The target is Barrier-to-autointegration factor-like protein from Decapoda.

Target sequence: MSTTSQKHRNFVAEPMGEKEVTQLAGIGNVLGERLASKGFDKAYVVLGQFLVLKKNRDLFIDWLKDTAGANAKQSGDCHQCLSDWCEEFL

Starting nanobody, numbered sequentially along the chain: QVQLVESGGGLVQPGGSLRLSCAASGFTFEGYFMIWVRQAPGKGPEWIAYIILDVGLNRDDSTKGRFTISRDNAKNTLYLQMTSLKPEDTALYYCARLNIPYASLDYRGPGTQVTVSS

Predicted structure:
Amino acid sequence: MSTTSQKHRNFVAEPMGEKEVTQLAGIGNVLGERLASKGFDKAYVVLGQFLVLKKNRDLFIDWLKDTAGANAKQSGDCHQCLSDWCEEFL
Amino acid sequence: QVQLVESGGGLVQPGGSLRLSCAASGFTFEGYFMIWVRQAPGKGPEWIAYIILDVGLNRDDSTKGRFTISRDNAKNTLYLQMTSLKPEDTALYYCARLNIPYASLDYRGPGTQVTVSS
Repeated sequence: MSTTSQKHRNFVAEPMGEKEVTQLAGIGNVLGERLASKGFDKAYVVLGQFLVLKKNRDLFIDWLKDTAGANAKQSGDCHQCLSDWCEEFL
Repeated sequence: QVQLVESGGGLVQPGGSLRLSCAASGFTFEGYFMIWVRQAPGKGPEWIAYIILDVGLNRDDSTKGRFTISRDNAKNTLYLQMTSLKPEDTALYYCARLNIPYASLDYRGPGTQVTVSS
């Protein structure tokens, strides 16, 4: 039984392609706007940062908090979403 | 046009080391994500390690700590340093360009054979 959100499950069901950053679990319209304003408008740009940080949870959470003001739940959900996507496709 | 040419394979004893090279031409090498893939006889392709800018990431736990991906953008060359080689590492090793958002490979080289045998 999955404990993940529907948004999470939808995101990891297929390669992300050109999906907007707001399609990531944990990233709603407010965070998405902040991220987009700094050049992180596509999910794959956030994935790039996640991979450059070697998927490290604490580093990614700190980056997302510093960059867009994400709270602990939002940043944890986003990290888990990207981690699960990479496990499936990379 | 895009070319990837691997070298450095060969016959090596268990426990040995090899450094594979992948010479790239026909594209702006430093702007692309790269991957090493291996394929043993009778098996499907196995993604080993990929590199984002200068950050290498291993896909397969069995090679983690033994195989290290790296690149030299000034020489347009991708590397795979292999240590503590085992007979099960015997395979054709090839490099490819990795399209991460789509989880796909768009160009690959012909590969270099690595045979680990006593």

All structures and binding effects here are computed rather than measured, so they may be mistaken.

## Variant 1: Y50H

What does Y50H do in the binder's CDR2? Predicted affinity falls sharply, and the starting design remains the baseline. Tyr50 lies against the target's Leu51 and Leu90, whereas the histidine variant cannot be placed reliably. A smaller, more polar ring may cover these leucines poorly.

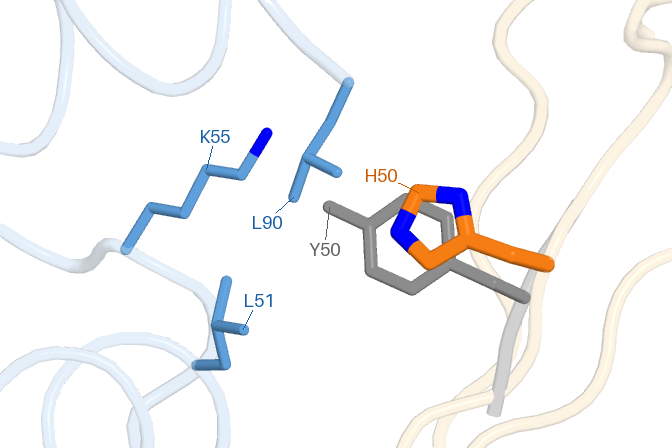
Y50H is shown with the old side chain in gray, the new one in orange, and target residues Leu51, Lys55 and Leu90 in blue. In every panel, a dashed line is a polar contact in that particular model; the discussion ignores those that don't recur across predictions.

## Variant 2: L57F and Y102A

How does the binder fare with L57F in CDR2 and Y102A in CDR3? It is predicted to bind worse, so neither edit is kept. Phe57 retains leucine's contacts with target Leu51 and Lys54 and adds Lys55. Tyr102 rested on target Gly17, but alanine only grazes Pro15. Nearby, binder Tyr50 trades target Leu51 for a hydrogen bond to Lys55. This pair alone cannot show which edit is responsible.

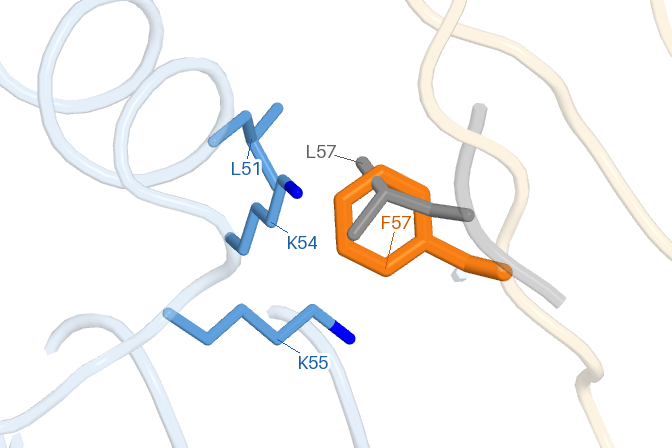
L57F appears beside target Leu51, Lys54 and Lys55.

## Variant 3: R59M

What follows when R59M removes a charge from CDR2? Computed binding goes down, and the baseline stands. Arg59 both touches the target's last residue, Leu90, and hydrogen-bonds to its backbone. Methionine preserves the touch but its side chain cannot donate that bond, which probably explains the loss.

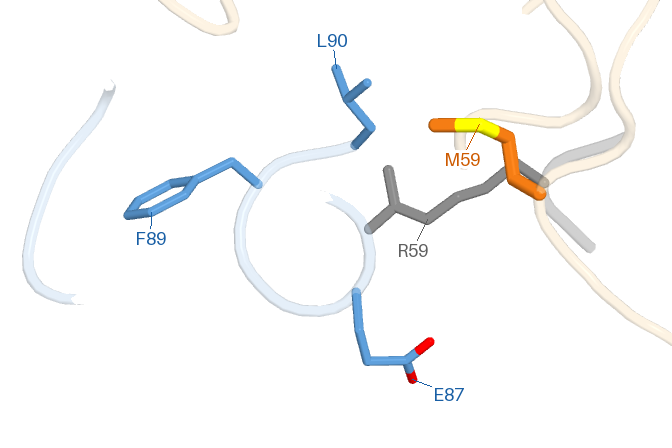
R59M is drawn with target Glu87, Phe89 and Leu90.

## Variant 4: I52E and L53F

What comes of the neighboring CDR2 edits I52E and L53F? The predicted effect is negative, and both are dropped. Ile52 leaned on target Leu51, while Glu52 forms a salt bridge with Lys55. Phe53 meets target Leu51 and Val52, where leucine only brushed Val52.

Binder Asp54 also gains a salt bridge, to target Lys54, but binder Trp47, Tyr50 and Val55 lose hydrophobic contacts. Charge pairs, which compete with water, may not repay that lost packing.

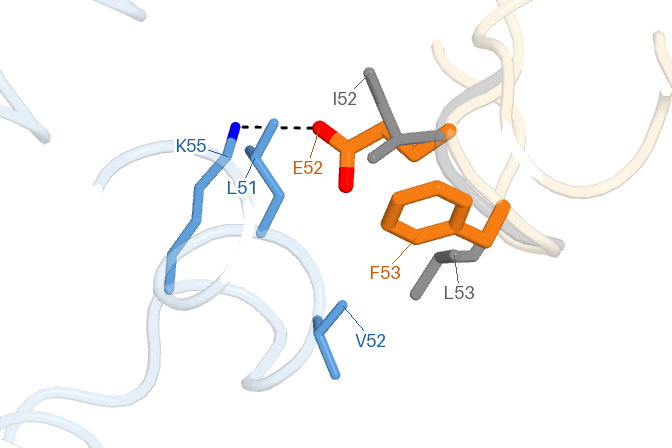
I52E and L53F are shown with target Leu51, Val52 and Lys55, with the old binder laid onto the new pose.

## Variant 5: L57Q and P101M

Where do L57Q and P101M take the design? They bring a large predicted loss and are discarded. Gln57 exchanges leucine's packing against target Leu51 and Lys54 for a hydrogen bond to the Leu51 backbone. In CDR3, Met101 keeps proline's backbone bonds to target Met16 and Gly17 and its contact with Tyr44. Less hydrophobic cover at 57 or a floppier loop without proline could each be to blame.

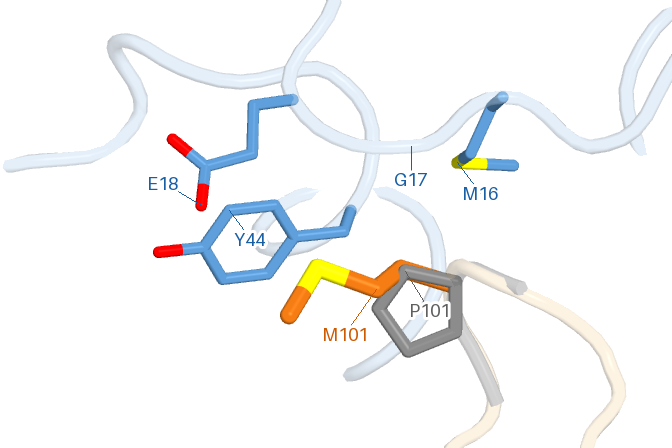
P101M is seen with target Met16, Gly17, Glu18 and Tyr44.

## Variant 6: R59K

Does exchanging one positive side chain for another, R59K, matter? Predicted affinity rises, and this variant becomes the baseline. Like arginine, Lys59 touches target Leu90 and hydrogen-bonds to its backbone. Alongside the methionine result, this suggests that the site favors a positively charged donor, although the contacts do not explain lysine's advantage.

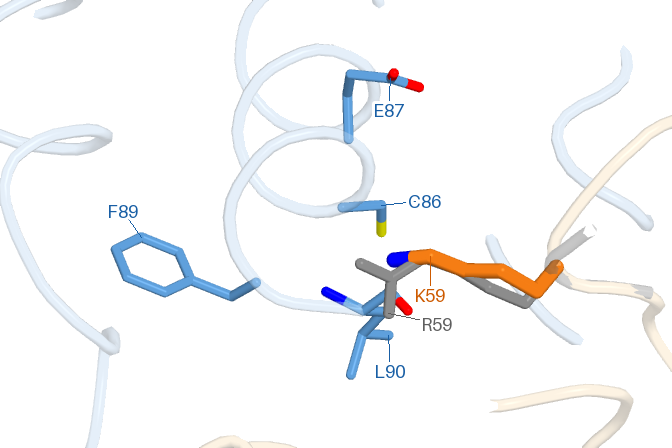
R59K is shown near target Cys86, Glu87, Phe89 and Leu90.

## Variant 7: L98Y

What happens when L98Y adds a ring to CDR3? Computed binding goes down steeply, so the baseline keeps leucine. Leu98 has no lasting contact with the target, while Tyr98 reaches Leu90 and hydrogen-bonds to the backbone of Phe89.

New hydrogen bonds appear elsewhere too, but binder Tyr50, Leu57 and Ile100 all lose target Leu51. In these surroundings, making room for the ring may disturb the wider fit.

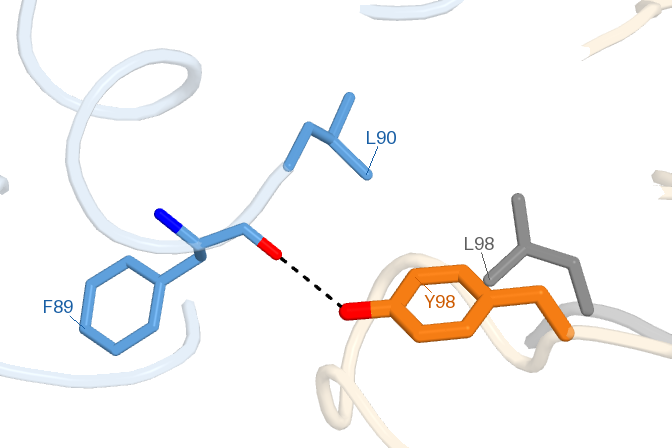
L98Y appears with target Phe89 and Leu90.

## Variant 8: Y102A

What does Y102A do by itself? The result is a predicted loss, and Tyr102 stays. Its contact with target Gly17 gives way to alanine's glancing touch on Pro15. Glycine leaves the backbone open for a broad side chain to lie against, and alanine is probably too short. This edit could also account for the loss in variant 2.

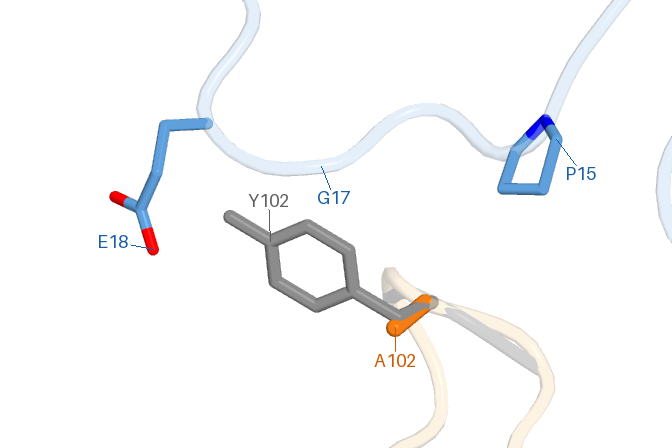
Y102A is drawn beside target Pro15, Gly17 and Glu18.

## Variant 9: G56E and Y102T

How do G56E and Y102T act together? The variant is predicted to bind far worse and is set aside. In the baseline, Gly56 skims target Lys54 and Tyr102 covers Gly17, but the new complex is too uncertain to assign contacts. Replacing glycine may strain CDR2, and threonine may be too small at 102; the two effects cannot be separated.

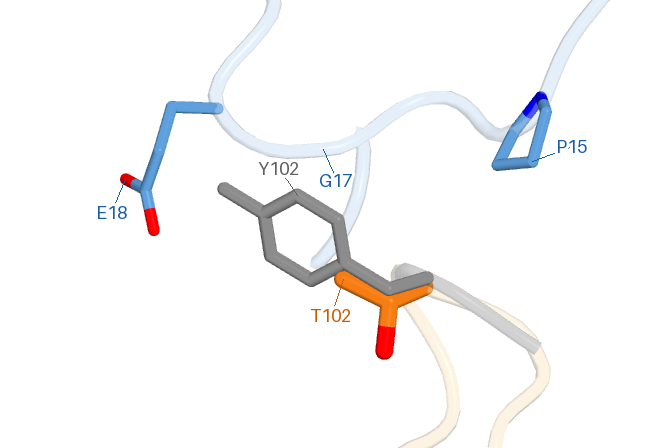
Y102T is shown with target Pro15, Gly17 and Glu18.

## Variant 10: F33L and L98Y

What if L98Y comes with F33L in CDR1? Computed binding goes up, and both edits join Lys59 in the baseline. Neither Phe33 nor Leu98 held a steady contact with the target. Now Leu33 and Tyr98 both press against its Leu90, and Tyr98 hydrogen-bonds to the Phe89 backbone. Binder Tyr50 gains a bond to target Lys55 and, unlike in variant 7, keeps Leu51, though binder Leu57 and Ile100 again lose it.

Since L98Y alone gave a large predicted loss, F33L makes the difference in this setting, perhaps by leaving room for the tyrosine. Its effect without Tyr98 is unknown.

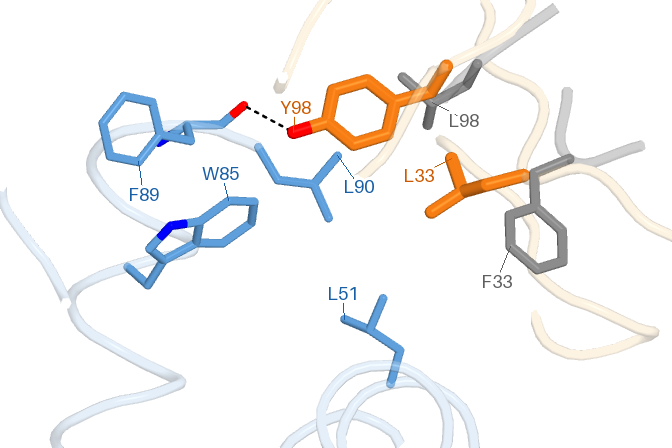
L98Y and F33L are seen with target Leu51, Trp85, Phe89 and Leu90.

## Variant 11: Y50I and Y98M

What is the effect of replacing two tyrosines through Y50I and Y98M? Predicted affinity falls a long way, and the baseline is unchanged. Tyr50 hydrogen-bonded to target Lys55 and Tyr98 to the Phe89 backbone, with both touching Leu90. The variant has no dependable binding geometry. Neither new side chain can donate a hydrogen bond, a plausible cost alongside the loss of both rings.

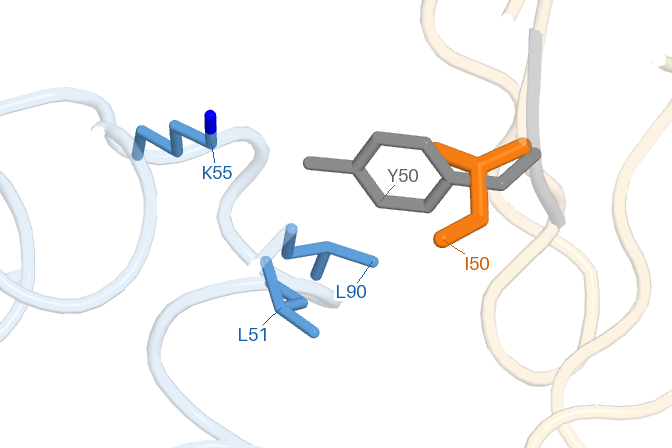
Y50I is shown with target Leu51, Lys55 and Leu90, with the variant laid onto the earlier design's pose.

## Variant 12: Y50W

How does the larger ring of Y50W compare? The predicted effect is negative, so tyrosine is retained. Trp50 lies against target Lys55 and Leu90 but lacks tyrosine's hydrogen bond to Lys55 and its contact with Leu51. Binder Ile52 also loses target Gly48. Extra aromatic surface apparently cannot replace tyrosine's shape and hydroxyl.

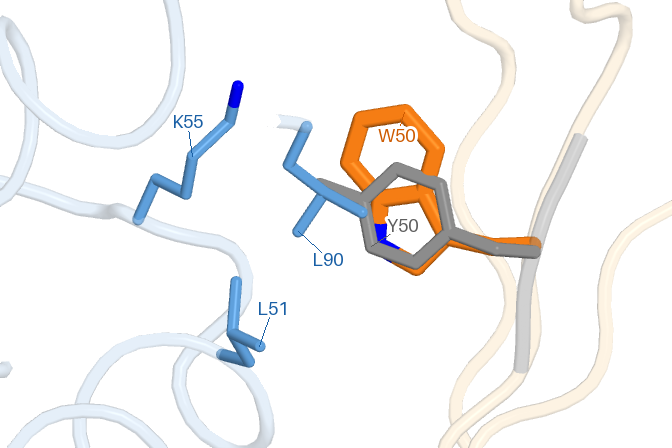
Y50W appears among target Leu51, Lys55 and Leu90.

## Variant 13: Y50L

And what of an aliphatic side chain there, with Y50L? The predicted loss is large, and Tyr50 again stays. Leu50 keeps target Leu90 but reaches neither Leu51 nor Lys55. Binder Leu33 and Lys59 both let go of target Leu90, although framework Trp47 gains a hydrogen bond to its backbone. Tyr50 may therefore help seat its neighbors around the end of the target chain.

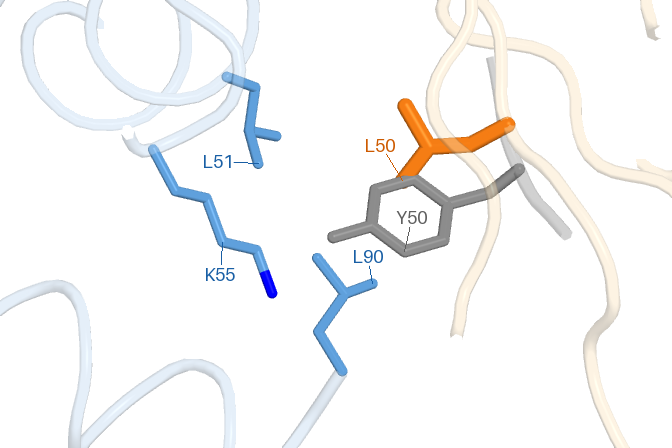
Y50L is drawn with target Leu51, Lys55 and Leu90.

## Variant 14: I52Y and L57F

What do two aromatic edits in CDR2, I52Y and L57F, produce? They give a predicted gain, and both enter the baseline. Tyr52 touches the same target residues as isoleucine did: Gly48, Leu51 and Val52. Phe57 keeps leucine's contacts with target Lys54 and Lys55 and recovers Leu51. Binder Pro101 also regains a backbone bond to target Met16 that was lost in variant 10. The rings may cover this helix more fully, but neither can be credited alone.

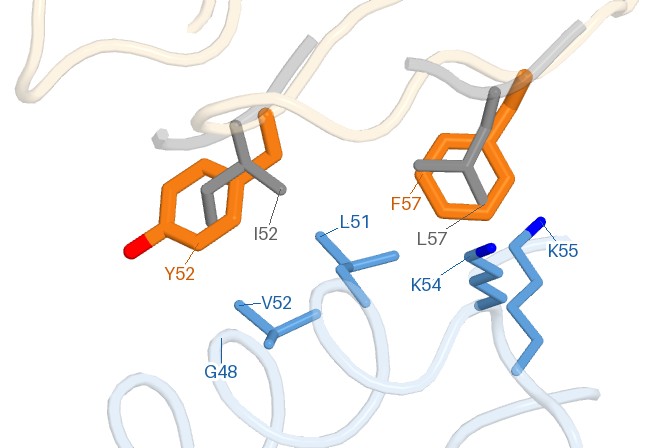
I52Y and L57F are shown with target Gly48, Leu51, Val52, Lys54 and Lys55.

## Variant 15: T28D and F57L

What happens when T28D in CDR1 accompanies the reversal F57L? Computed binding goes down, and neither edit is adopted. Position 28 makes no stable target contact as threonine or aspartate. Phe57 spanned target Leu51, Lys54 and Lys55, while leucine reaches only Lys54. That shrinking contact is the likelier cause, though an effect of the new charge cannot be excluded.

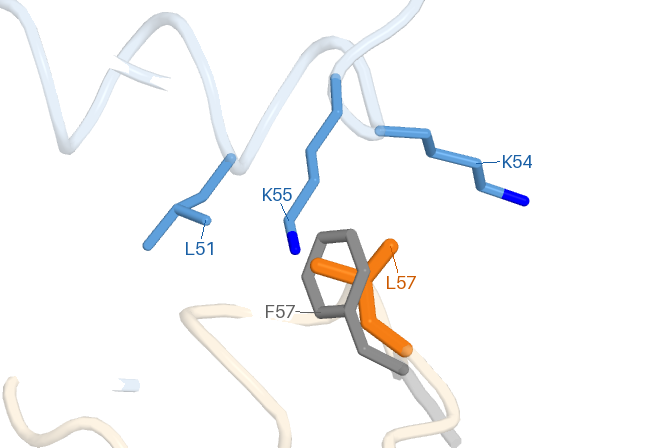
F57L is seen beside target Leu51, Lys54 and Lys55.

## Variant 16: L53T and K59M

How does the design respond to L53T and K59M? The predicted effect is strongly negative, and the baseline holds. Leu53 only brushed target Val52, while Lys59 hydrogen-bonded to the Leu90 backbone. No trustworthy arrangement emerges for the variant. Losing the donor at 59 would fit variant 3, but Thr53 may contribute as well.

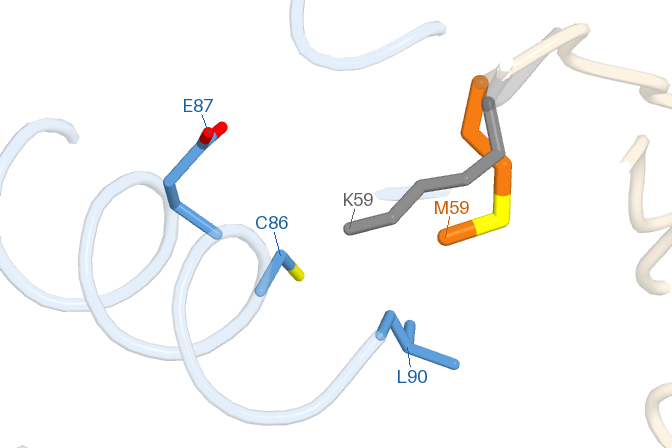
K59M is shown with target Cys86, Glu87 and Leu90, with the variant laid onto the earlier design's pose.

## What the predictions favor

The best design is variant 14, which carries F33L, I52Y, L57F, R59K and L98Y. It is predicted to bind far better than the starting nanobody, with a confidently modelled interface.

Final sequence: QVQLVESGGGLVQPGGSLRLSCAASGFTFEGYLMIWVRQAPGKGPEWIAYIYLDVGFNKDDSTKGRFTISRDNAKNTLYLQMTSLKPEDTALYYCARYNIPYASLDYRGPGTQVTVSS

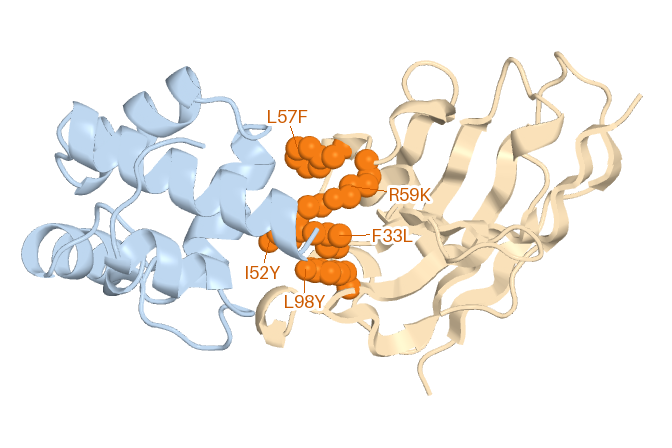
The whole final complex is shown with the target in pale blue, the binder in pale orange, and side chains that differ from the start as orange spheres.

Around the target's terminal Phe89 and Leu90, the predictions favor hydrophobic cover combined with hydrogen bonds to the backbone. Binder Leu33, Trp47 and Tyr50 supply cover, while Lys59 and Tyr98 add the bonds. Tyr98 is favored only in the company of Leu33. Tyr50, which also bonds to target Lys55, outperforms every replacement tried.

Along the target's stretch from Gly48 to Lys55, they favor broad packing from the binder's aromatic pair Tyr52 and Phe57, beside Val55. At the target's Pro15 to Gly17 loop, binder Pro101 provides backbone hydrogen bonds, Ala103 touches Pro15, and a large side chain, Tyr102, is preferred over Gly17.

The predictions argue against replacing Tyr50, shrinking Tyr102, removing the donor at 59, or combining Tyr98 with Phe33. Variants that traded packing for polar contacts at 52 or 57 also lost predicted affinity, though each carried a second edit. A new hydrogen bond or salt bridge seems to pay here only when enough of the surrounding hydrophobic fit survives.